The target is flagellar assembly protein H from Pelotomaculum sp. PtaU1.Bin035, possibly a single domain of it: MIEKAKRDEVSALAGARAEGKAEGKAEGRAEGKAEGRQEAICMYLRARFGDASQGLQQQIGEISKLEALDKIINKIYTANSLEEARAVIDGATK

The starting binder is an antibody Fv: VH: QVQLKQSGPGLVQPSQSLSITCTVSGFFLILYGIHWVRQSPGKGLEWLGVISPDGSSTYNTPFTSRLSINKDNSKSQVFFKMNSLQSNDTAIYYCARGALLKGDYMKYWGQGTLVTVSA VL: DILLTQSPVILSVSPGERVSFSCRASQSISNKLHWYQQRTNGSPRLLIKYANTLVDGIPSRFSGSGSGTDFTLSINSVESEDIADYYCQQSYTNTLTFGAGTKLELK

Folding the sequences together gives this model.
């Protein structure tokens, strides 16, 4: 219930106006830079897990190595819970 | 600059397999599904399936037993494979980018791959 | 599967005329109806999403209307570059379907 209130911002990603803004942001980032990867992973986490993923999103923002971000990009969709998502992110930074 | 570029052979023999690679740029595959659509004179535009941001694939019912769609997110590649092709599978095959995190409309399309199944 | 019936099969109009394309769904699909243009030798091009939302970069002479089962694409003043096939597509169900298309010709 509380997670649904913060998920209103994530649900707005599916709304027409918020979708247009989010789509422009996702396409405007440089694909070959860490910043673009970080934003894409954070948008995925927010859409999948909502506000409960805020801690993981903050952790992603601190990862600058492209290799680590690419590992996360390749594995994060296999996570079915925040606990599994945390394991994927933690495992990529070793 | 969103782009979808398709590869793959143009001529396939009956009962053989078709493989097409869709290489994308300007967006991340964890945010967008990639749809596959073919176009033929007999059936027009026909939706074949989609691979979603979460890596799950959904196939149109007639193709469930012979279609496989996979991807590599970090290489920005989507792999289309269809088995047991027959002459009525002759068509132009497209990959297309779906809506952000949804499987609704298809805004950006590949150039198409003409596939001819010989007699 | 949802059947989309487009009519007419062919529209022949003069430049500058208003034209309308019809798409009828076999069941209510809410506003989950999208319109595409396909020029000769080209890939489909998204024009309208969600029945009436014009896609960025599409000329304002294109508009869409309808909901439920009856949908219309309109061009308020046809130009020569509008010669193409036009398709509707629904996303109400997990199995996406297309209409058979309407061909636009100029006289």
């Amino acid at each position: 219930m509380i997670e649904k209130a913060k998920r209103d911002e994530v649900s707005a990603l599916a709304g027409a106006r918020a979708e247009g803004k989010a789509e422009g942001k996702a396409e405007g980032r440089a694909e070959g830079k860490a910043e673009g990867r970080q934003e894409a992973i954070c948008m995925y986490l927010r859409a999948r897990f909502g506000d409960a993923s805020q801690g993981l999103q903050q952790q992603i923002g601190e990862i600058s190595k492209l290799e680590a971000l690419d590992k996360i990009i390749n594995k994060i969709y296999t996570a079915n819970s925040l606990e599994e998502a945390r394991a994927v992110i933690d495992g990529a930074t070793k | 600059q969103v782009q979808l570029k398709q590869s793959g052979p143009g001529l396939v023999q009956p009962s053989q397999s078709l493989s097409i690679t869709c290489t994308v740029s300007g967006f991340f595959l964890i945010l967008y599904g990639i749809h596959w659509v073919r176009q033929s004179p007999g059936k027009g535009l026909e939706w074949l399936g989609v691979i979603s941001p979460d890596g799950s694939s959904t196939y149109n019912t007639p193709f469930t037993s012979r279609l496989s769609i996979n991807k590599d997110n970090s290489k920005s590649q989507v792999f289309f494979k269809m088995n047991s092709l027959q002459s009525n599978d002759t068509a132009i095959y497209y990959c297309a980018r779906g809506a952000l995190l949804k499987g609704d409309y298809m805004k950006y399309w590949g150039q198409g791959t003409l596939v001819t199944v010989s007699a | 599967d949802i059947l989309l019936t487009q009519s007419p099969v062919i529209l022949s109009v003069s430049p500058g005329e208003r034209v309308s394309f019809s798409c009828r769904a076999s069941q209510s699909i809410s506003n989950k109806l999208h319109w595409y243009q396909q020029r000769t030798n080209g890939s489909p091009r998204l024009l309208i999403k969600y029945a009436n939302t014009l896609v960025d970069g599409i000329p304002s002479r294109f508009s869409g209307s309808g909901s439920g089962t009856d949908f219309t694409l309109s061009i308020n003043s046809v130009e020569s570059e509008d010669i193409a096939d036009y398709y509707c597509q629904q996303s109400y169900t997990n199995t996406l379907t297309f209409g058979a298309g309407t061909k636009l010709e100029l006289k």

The site is mostly helical, combining charged residues such as Arg7, Glu19, Glu23 and Glu27 with a largely nonpolar surface that includes Ala40, Ile41, Met43, Tyr44, Ala47, Ile73 and Tyr77. Binder residues are marked VH or VL and numbered sequentially along each chain, and unmarked residues belong to the target. The structures and effects on binding described here are a prediction model's plausible guesses, not measurements. Each candidate is built from and compared with the working design, the best one so far.

What does VH F28P, in CDR-H1, do to the starting design? Predicted affinity decreases sharply. VH Phe28 lies against Glu31, Gly36, Arg37, Ala40 and Ile73, and with proline the model cannot place the antibody reliably. Proline probably fails to cover this broad patch and may also distort the loop.

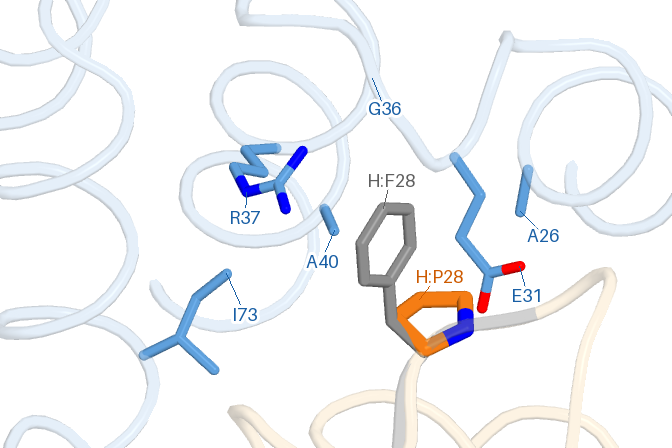
VH F28P overlaid on the earlier pose near Glu31, Arg37 and Ala40, with the old side chain gray, the new one orange and target residues blue. Here and below, any dashes link polar atoms that lie close in one sampled model; the text goes by what most predictions agree on, which may be fewer bonds.

How does VH L101G, in CDR-H3, fare? Predicted binding is much weaker. VH Leu101 rests on Ala47, while the glycine candidate has no dependable binding arrangement. Removing the side chain plausibly costs both nonpolar contact and loop rigidity.

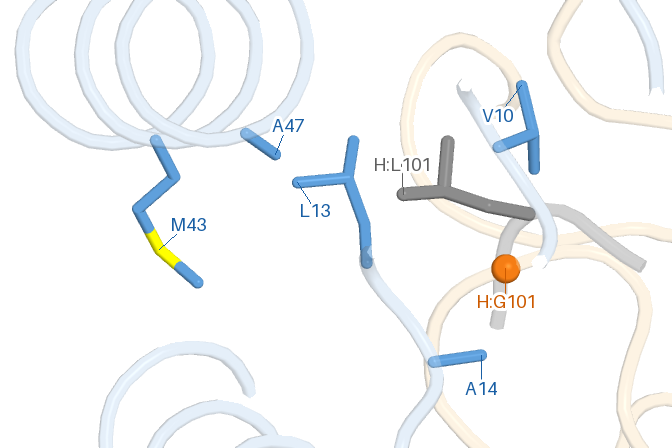
VH L101G with target Val10, Met43 and Ala47.

What happens when VH G26A, F28W and L100W are combined? The set is predicted to be deleterious. In the working design, the VH Gly26 backbone hydrogen-bonds to Glu31, VH Phe28 covers its patch, and VH Leu100 meets Ala22, Glu23 and Met43. All three side chains grow, so crowding is possible, but the resulting complex is too uncertain to single out a cause.

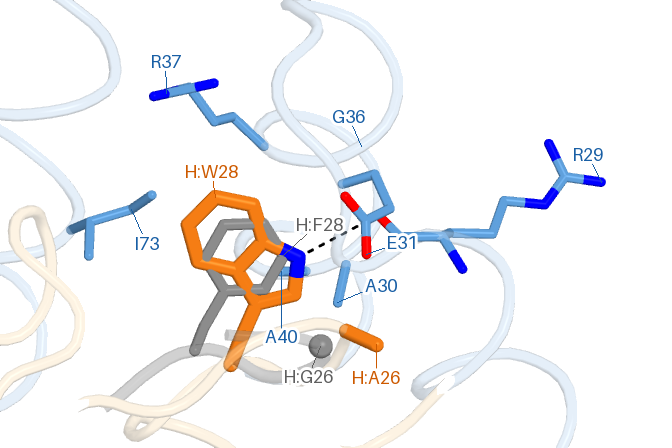
VH F28W and G26A near target Glu31, Gly36 and Arg37.

What is the effect of VH L31I, in CDR-H1? Predicted affinity falls steeply. VH Leu31 fits against Ala40, Met43 and Tyr44, and no convincing complex emerges with its isomer. Isoleucine is similarly hydrophobic but branches closer to the backbone, which suggests that shape matters here.

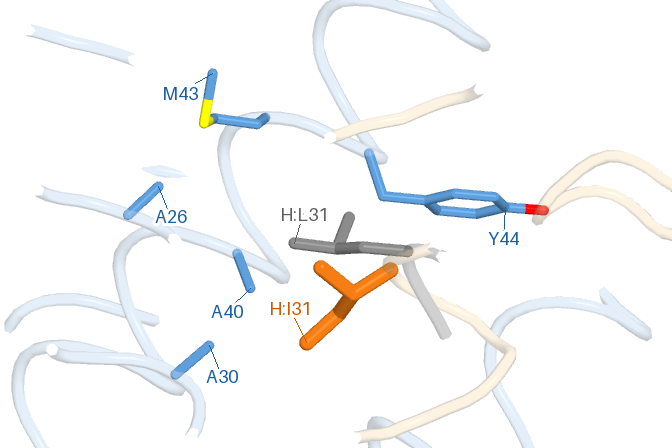
VH L31I beside target Ala40, Met43 and Tyr44.

What follows from VH L100I, L101Y and Y105V, all in CDR-H3? Predicted affinity increases, and this becomes the working design. VH Ile100 keeps Ala22 and Glu23, trades Met43 for Glu19, and adds a backbone hydrogen bond to Glu23. VH Tyr101 retains Ala47 and reaches Val10, whereas VH Val105 gives up the old tyrosine's hydrogen bond to Glu19. Elsewhere, VH Lys102 now touches Ser11 and VL Asn94 hydrogen-bonds to Arg7. The loop may sit better overall, but no single mutation can take the credit.

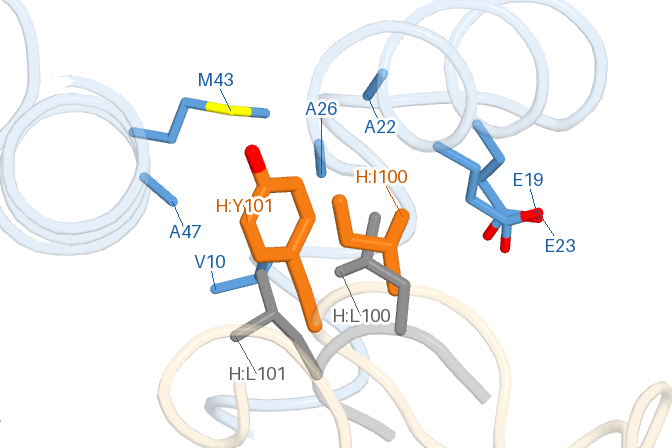
VH L100I and L101Y among target Val10, Glu19, Ala22, Glu23 and Ala47.

How does VH G55H, in CDR-H2, affect the design? Predicted binding is stronger, so the mutation joins the working design. The glycine only grazes Tyr77, whereas the histidine packs against it. Contact between the two rings probably outweighs the accompanying loss of the contacts from VH Lys102 to Ser11 and VL Asn94 to Lys4.

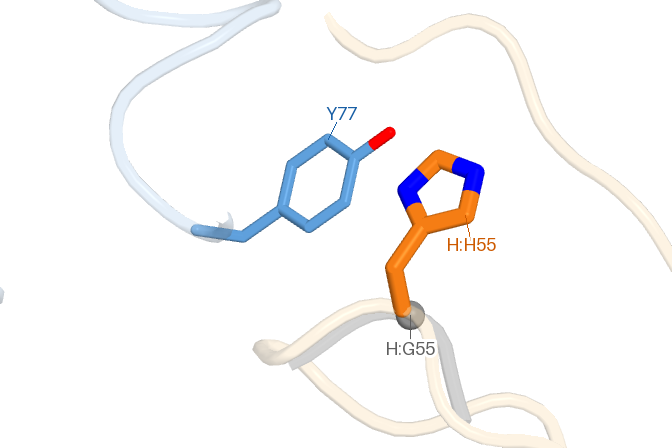
VH G55H next to target Tyr77.

What does VH I30L change in CDR-H1? It is predicted to be neutral, and the isoleucine stays. VH Leu30 still touches Ile41 and Tyr44, exchanging Ala40 and Ile73 for Ile76. This nonpolar surface seems to accommodate either branching pattern.

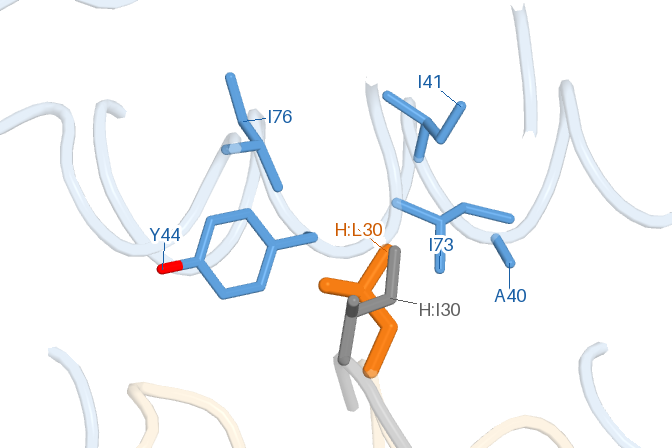
VH I30L among target Ala40, Ile41, Tyr44, Ile73 and Ile76.

What comes of VH Y101F, which removes a hydroxyl group? Predicted affinity is about the same, and the tyrosine is retained. VH Phe101 keeps the contact with Ala47 and adds Leu13 and Met43. The hydroxyl appears dispensable, and the extra contacts bring no clear benefit.

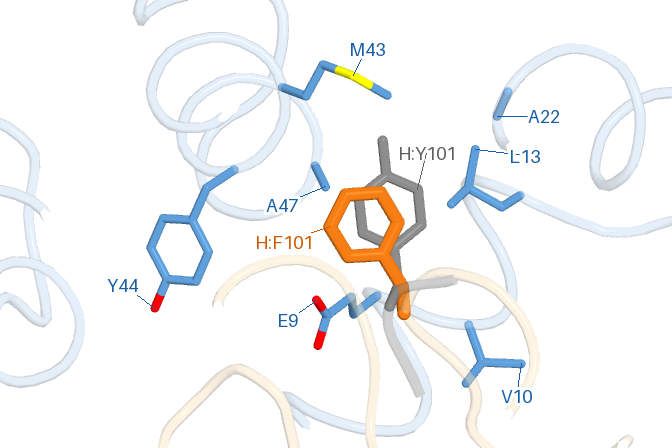
VH Y101F near target Leu13, Met43 and Ala47.

How do VH I100V and G103Y fare together with VL S91K, in CDR-L3? Predicted binding is far weaker. The antibody shifts, and the shorter VH Val100 only brushes Glu19 and Ala22, losing the hold on Glu23. VH Tyr103, like the glycine, finds no lasting partner. VL Lys91 loses the serine's backbone hydrogen bond to Arg7, and VL Tyr50 leaves Ala16 and Glu19. Lysine may be repelled by Arg7, though its effect cannot be separated from the others.

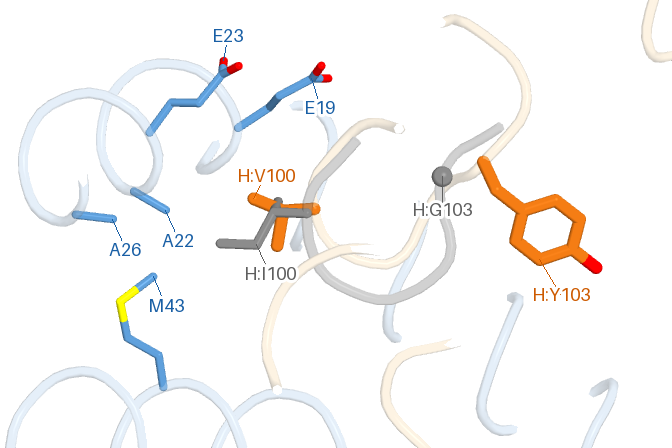
VH I100V and G103Y with target Glu19, Ala22 and Glu23.

What does VH F28P do in the current working design? It is again predicted to be strongly deleterious. The phenylalanine covers Glu31, Gly36, Arg37 and Ala40, and proline leaves the antibody's placement unresolved. The gains in the other loops apparently cannot compensate.

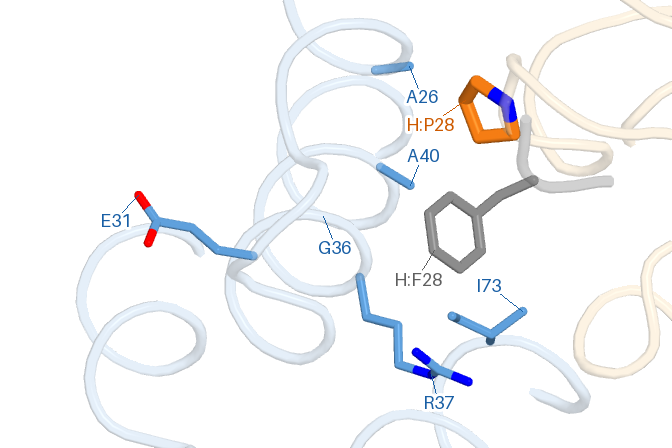
VH F28P near target Glu31, Gly36, Arg37 and Ala40.

What if VH I100L restores the original leucine? Predicted affinity is essentially unchanged, so the working design keeps isoleucine. VH Leu100 preserves the contacts with Ala22 and Glu23, including the backbone hydrogen bond, and regains Met43. VH Tyr101 also touches Met43 and hydrogen-bonds to its backbone, while VL Tyr50 loses Ala16 and Glu19. These changes may cancel out, and the result suggests that isoleucine itself was not the main source of the earlier CDR-H3 gain.

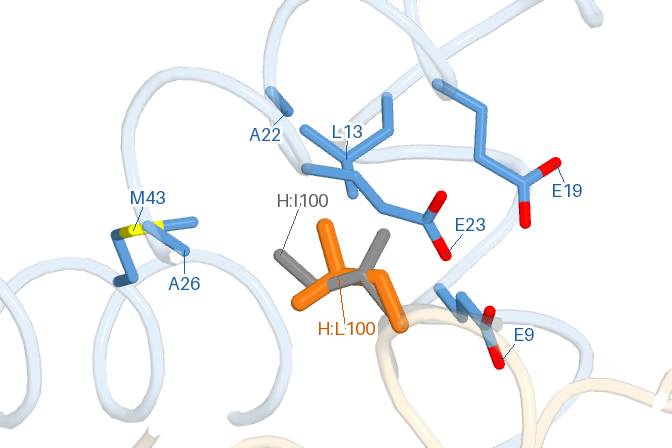
VH I100L beside target Ala22, Glu23 and Met43.

What is the result of VH Y108N, at the end of CDR-H3? The mutation is predicted to be neutral and is not carried forward. VH Tyr108 scarcely reaches Glu27, and the asparagine makes no persistent contact, as fits a peripheral position. VL Tyr50 also lets go of Glu19, at no evident cost.

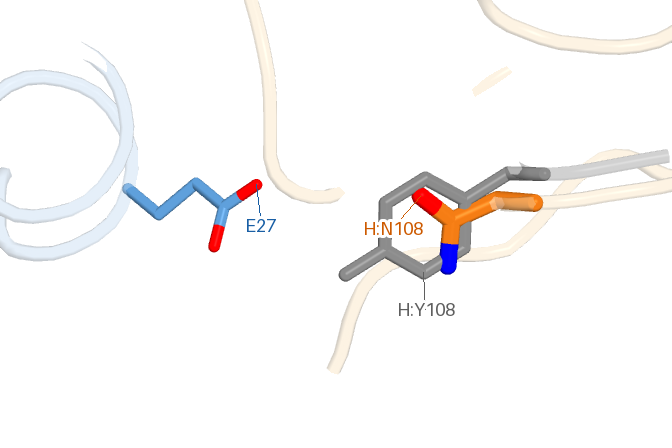
VH Y108N and target Glu27.

How does the design respond to VH F28H and D104E plus VL Y50F, in CDR-L2? Predicted affinity decreases greatly, and the model settles on no trustworthy complex. A smaller, more polar ring replaces VH Phe28 on its patch. VH Asp104, which forms a salt bridge with Arg7, is lengthened, and VL Tyr50 loses the hydroxyl available for bonding to Glu19. Since that bond has already been lost without penalty, the VH mutations are likelier causes, though neither is isolated.

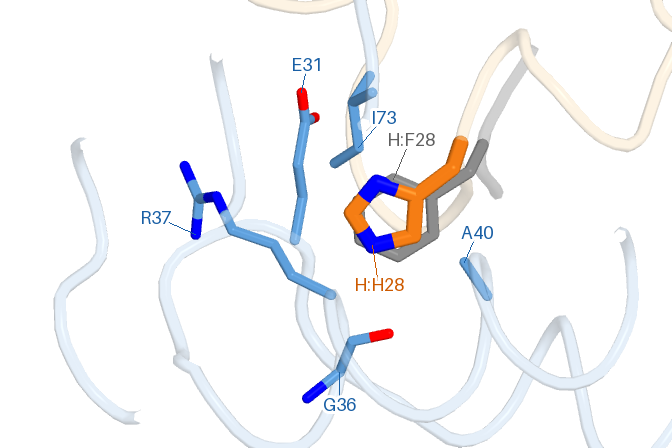
VH F28H near target Glu31, Gly36, Arg37 and Ala40.

What about VH G26L and I100Y with VL S91N? Predicted binding is considerably weaker, with no credible arrangement to inspect. In the working design all three positions hydrogen-bond through their backbones: VH Gly26 to Glu31, VH Ile100 to Glu23 and VL Ser91 to Arg7. Larger side chains could disturb these close approaches, but the individual effects are unknown.

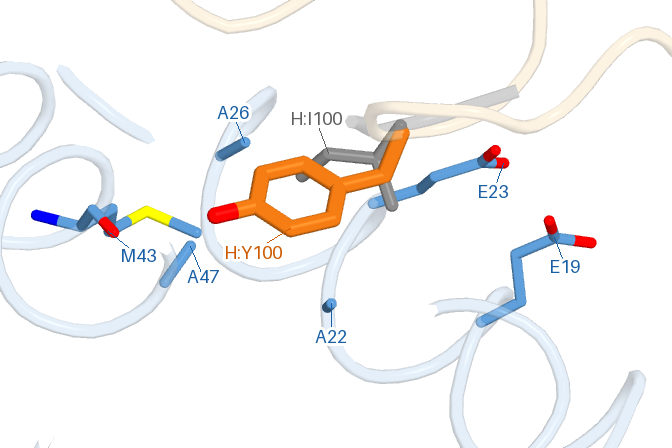
VH I100Y overlaid on the earlier pose near target Ala22, Glu23 and Met43.

What do VH F27N, I100L and Y101H do together? The combination is predicted to be highly deleterious. The antibody shifts, and VH His101 leaves Ala47 for Gly15, Ala16 and Glu19, hydrogen-bonding to Glu19 and the Ala12 backbone. VH Leu100 now touches Gly15, Glu19, Glu23 and Met43 but loses its bond to Glu23. VH Asn27 gains a backbone bond to Glu31, which the phenylalanine hardly reached, and VL Asn94 meets Lys4. Meanwhile, VH Tyr32 loses Ala26, and VL Tyr50 loses Ala16 and its bond to Glu19. Leucine alone was tolerated, so suspicion falls on the two polar substitutions, whose new bonds seem not to repay the displacement.

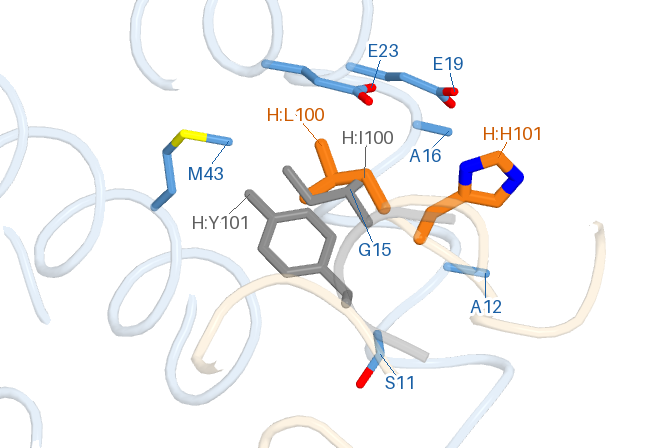
VH I100L and Y101H among target Ala12, Gly15, Ala16, Glu19 and Glu23.

The best design overall carries VH G55H, L100I, L101Y and Y105V. Its predicted binding is much stronger than that of the starting design, with moderate confidence in the modelled interface. Its sequence is: VH: QVQLKQSGPGLVQPSQSLSITCTVSGFFLILYGIHWVRQSPGKGLEWLGVISPDHSSTYNTPFTSRLSINKDNSKSQVFFKMNSLQSNDTAIYYCARGAIYKGDVMKYWGQGTLVTVSA VL: DILLTQSPVILSVSPGERVSFSCRASQSISNKLHWYQQRTNGSPRLLIKYANTLVDGIPSRFSGSGSGTDFTLSINSVESEDIADYYCQQSYTNTLTFGAGTKLELK

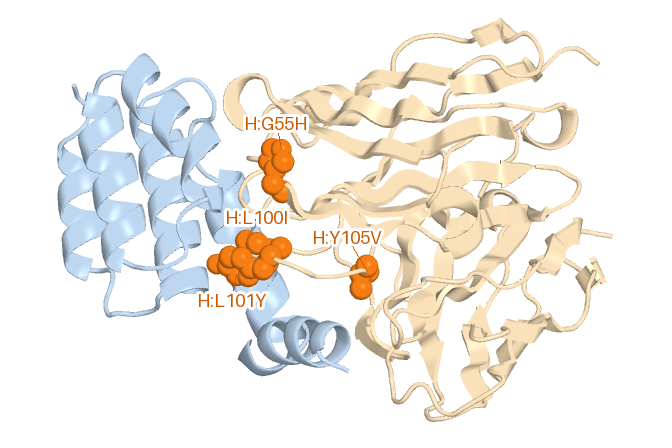
The final complex, with the target pale blue, the binder pale orange and the side chains that differ from the start as orange spheres.

For this target, the predictions favor a hydrophobic CDR-H1: phenylalanine at VH 28 against Gly36, Arg37 and Ala40, leucine at VH 31 against Met43 and Tyr44, and isoleucine or leucine at VH 30. They also favor histidine over glycine at VH 55 beside Tyr77, isoleucine or leucine at VH 100 by Ala22 and Glu23, and tyrosine or phenylalanine at VH 101 on Ala47. Polar contacts surround this packing, although their individual value is untested. VH Arg97 pairs with Glu23 and Glu27, VH Asp104 pairs with Arg7, and framework residues VH Asn73 and Ser74 hydrogen-bond to Asn74.

The predictions argue against proline at VH 28, isoleucine at VH 31 and glycine at VH 101. With less certainty, since these appear only in combinations, they also disfavor larger side chains at VH 26 or VL 91, aromatics or valine at VH 100, tryptophan or histidine at VH 28, and histidine at VH 101.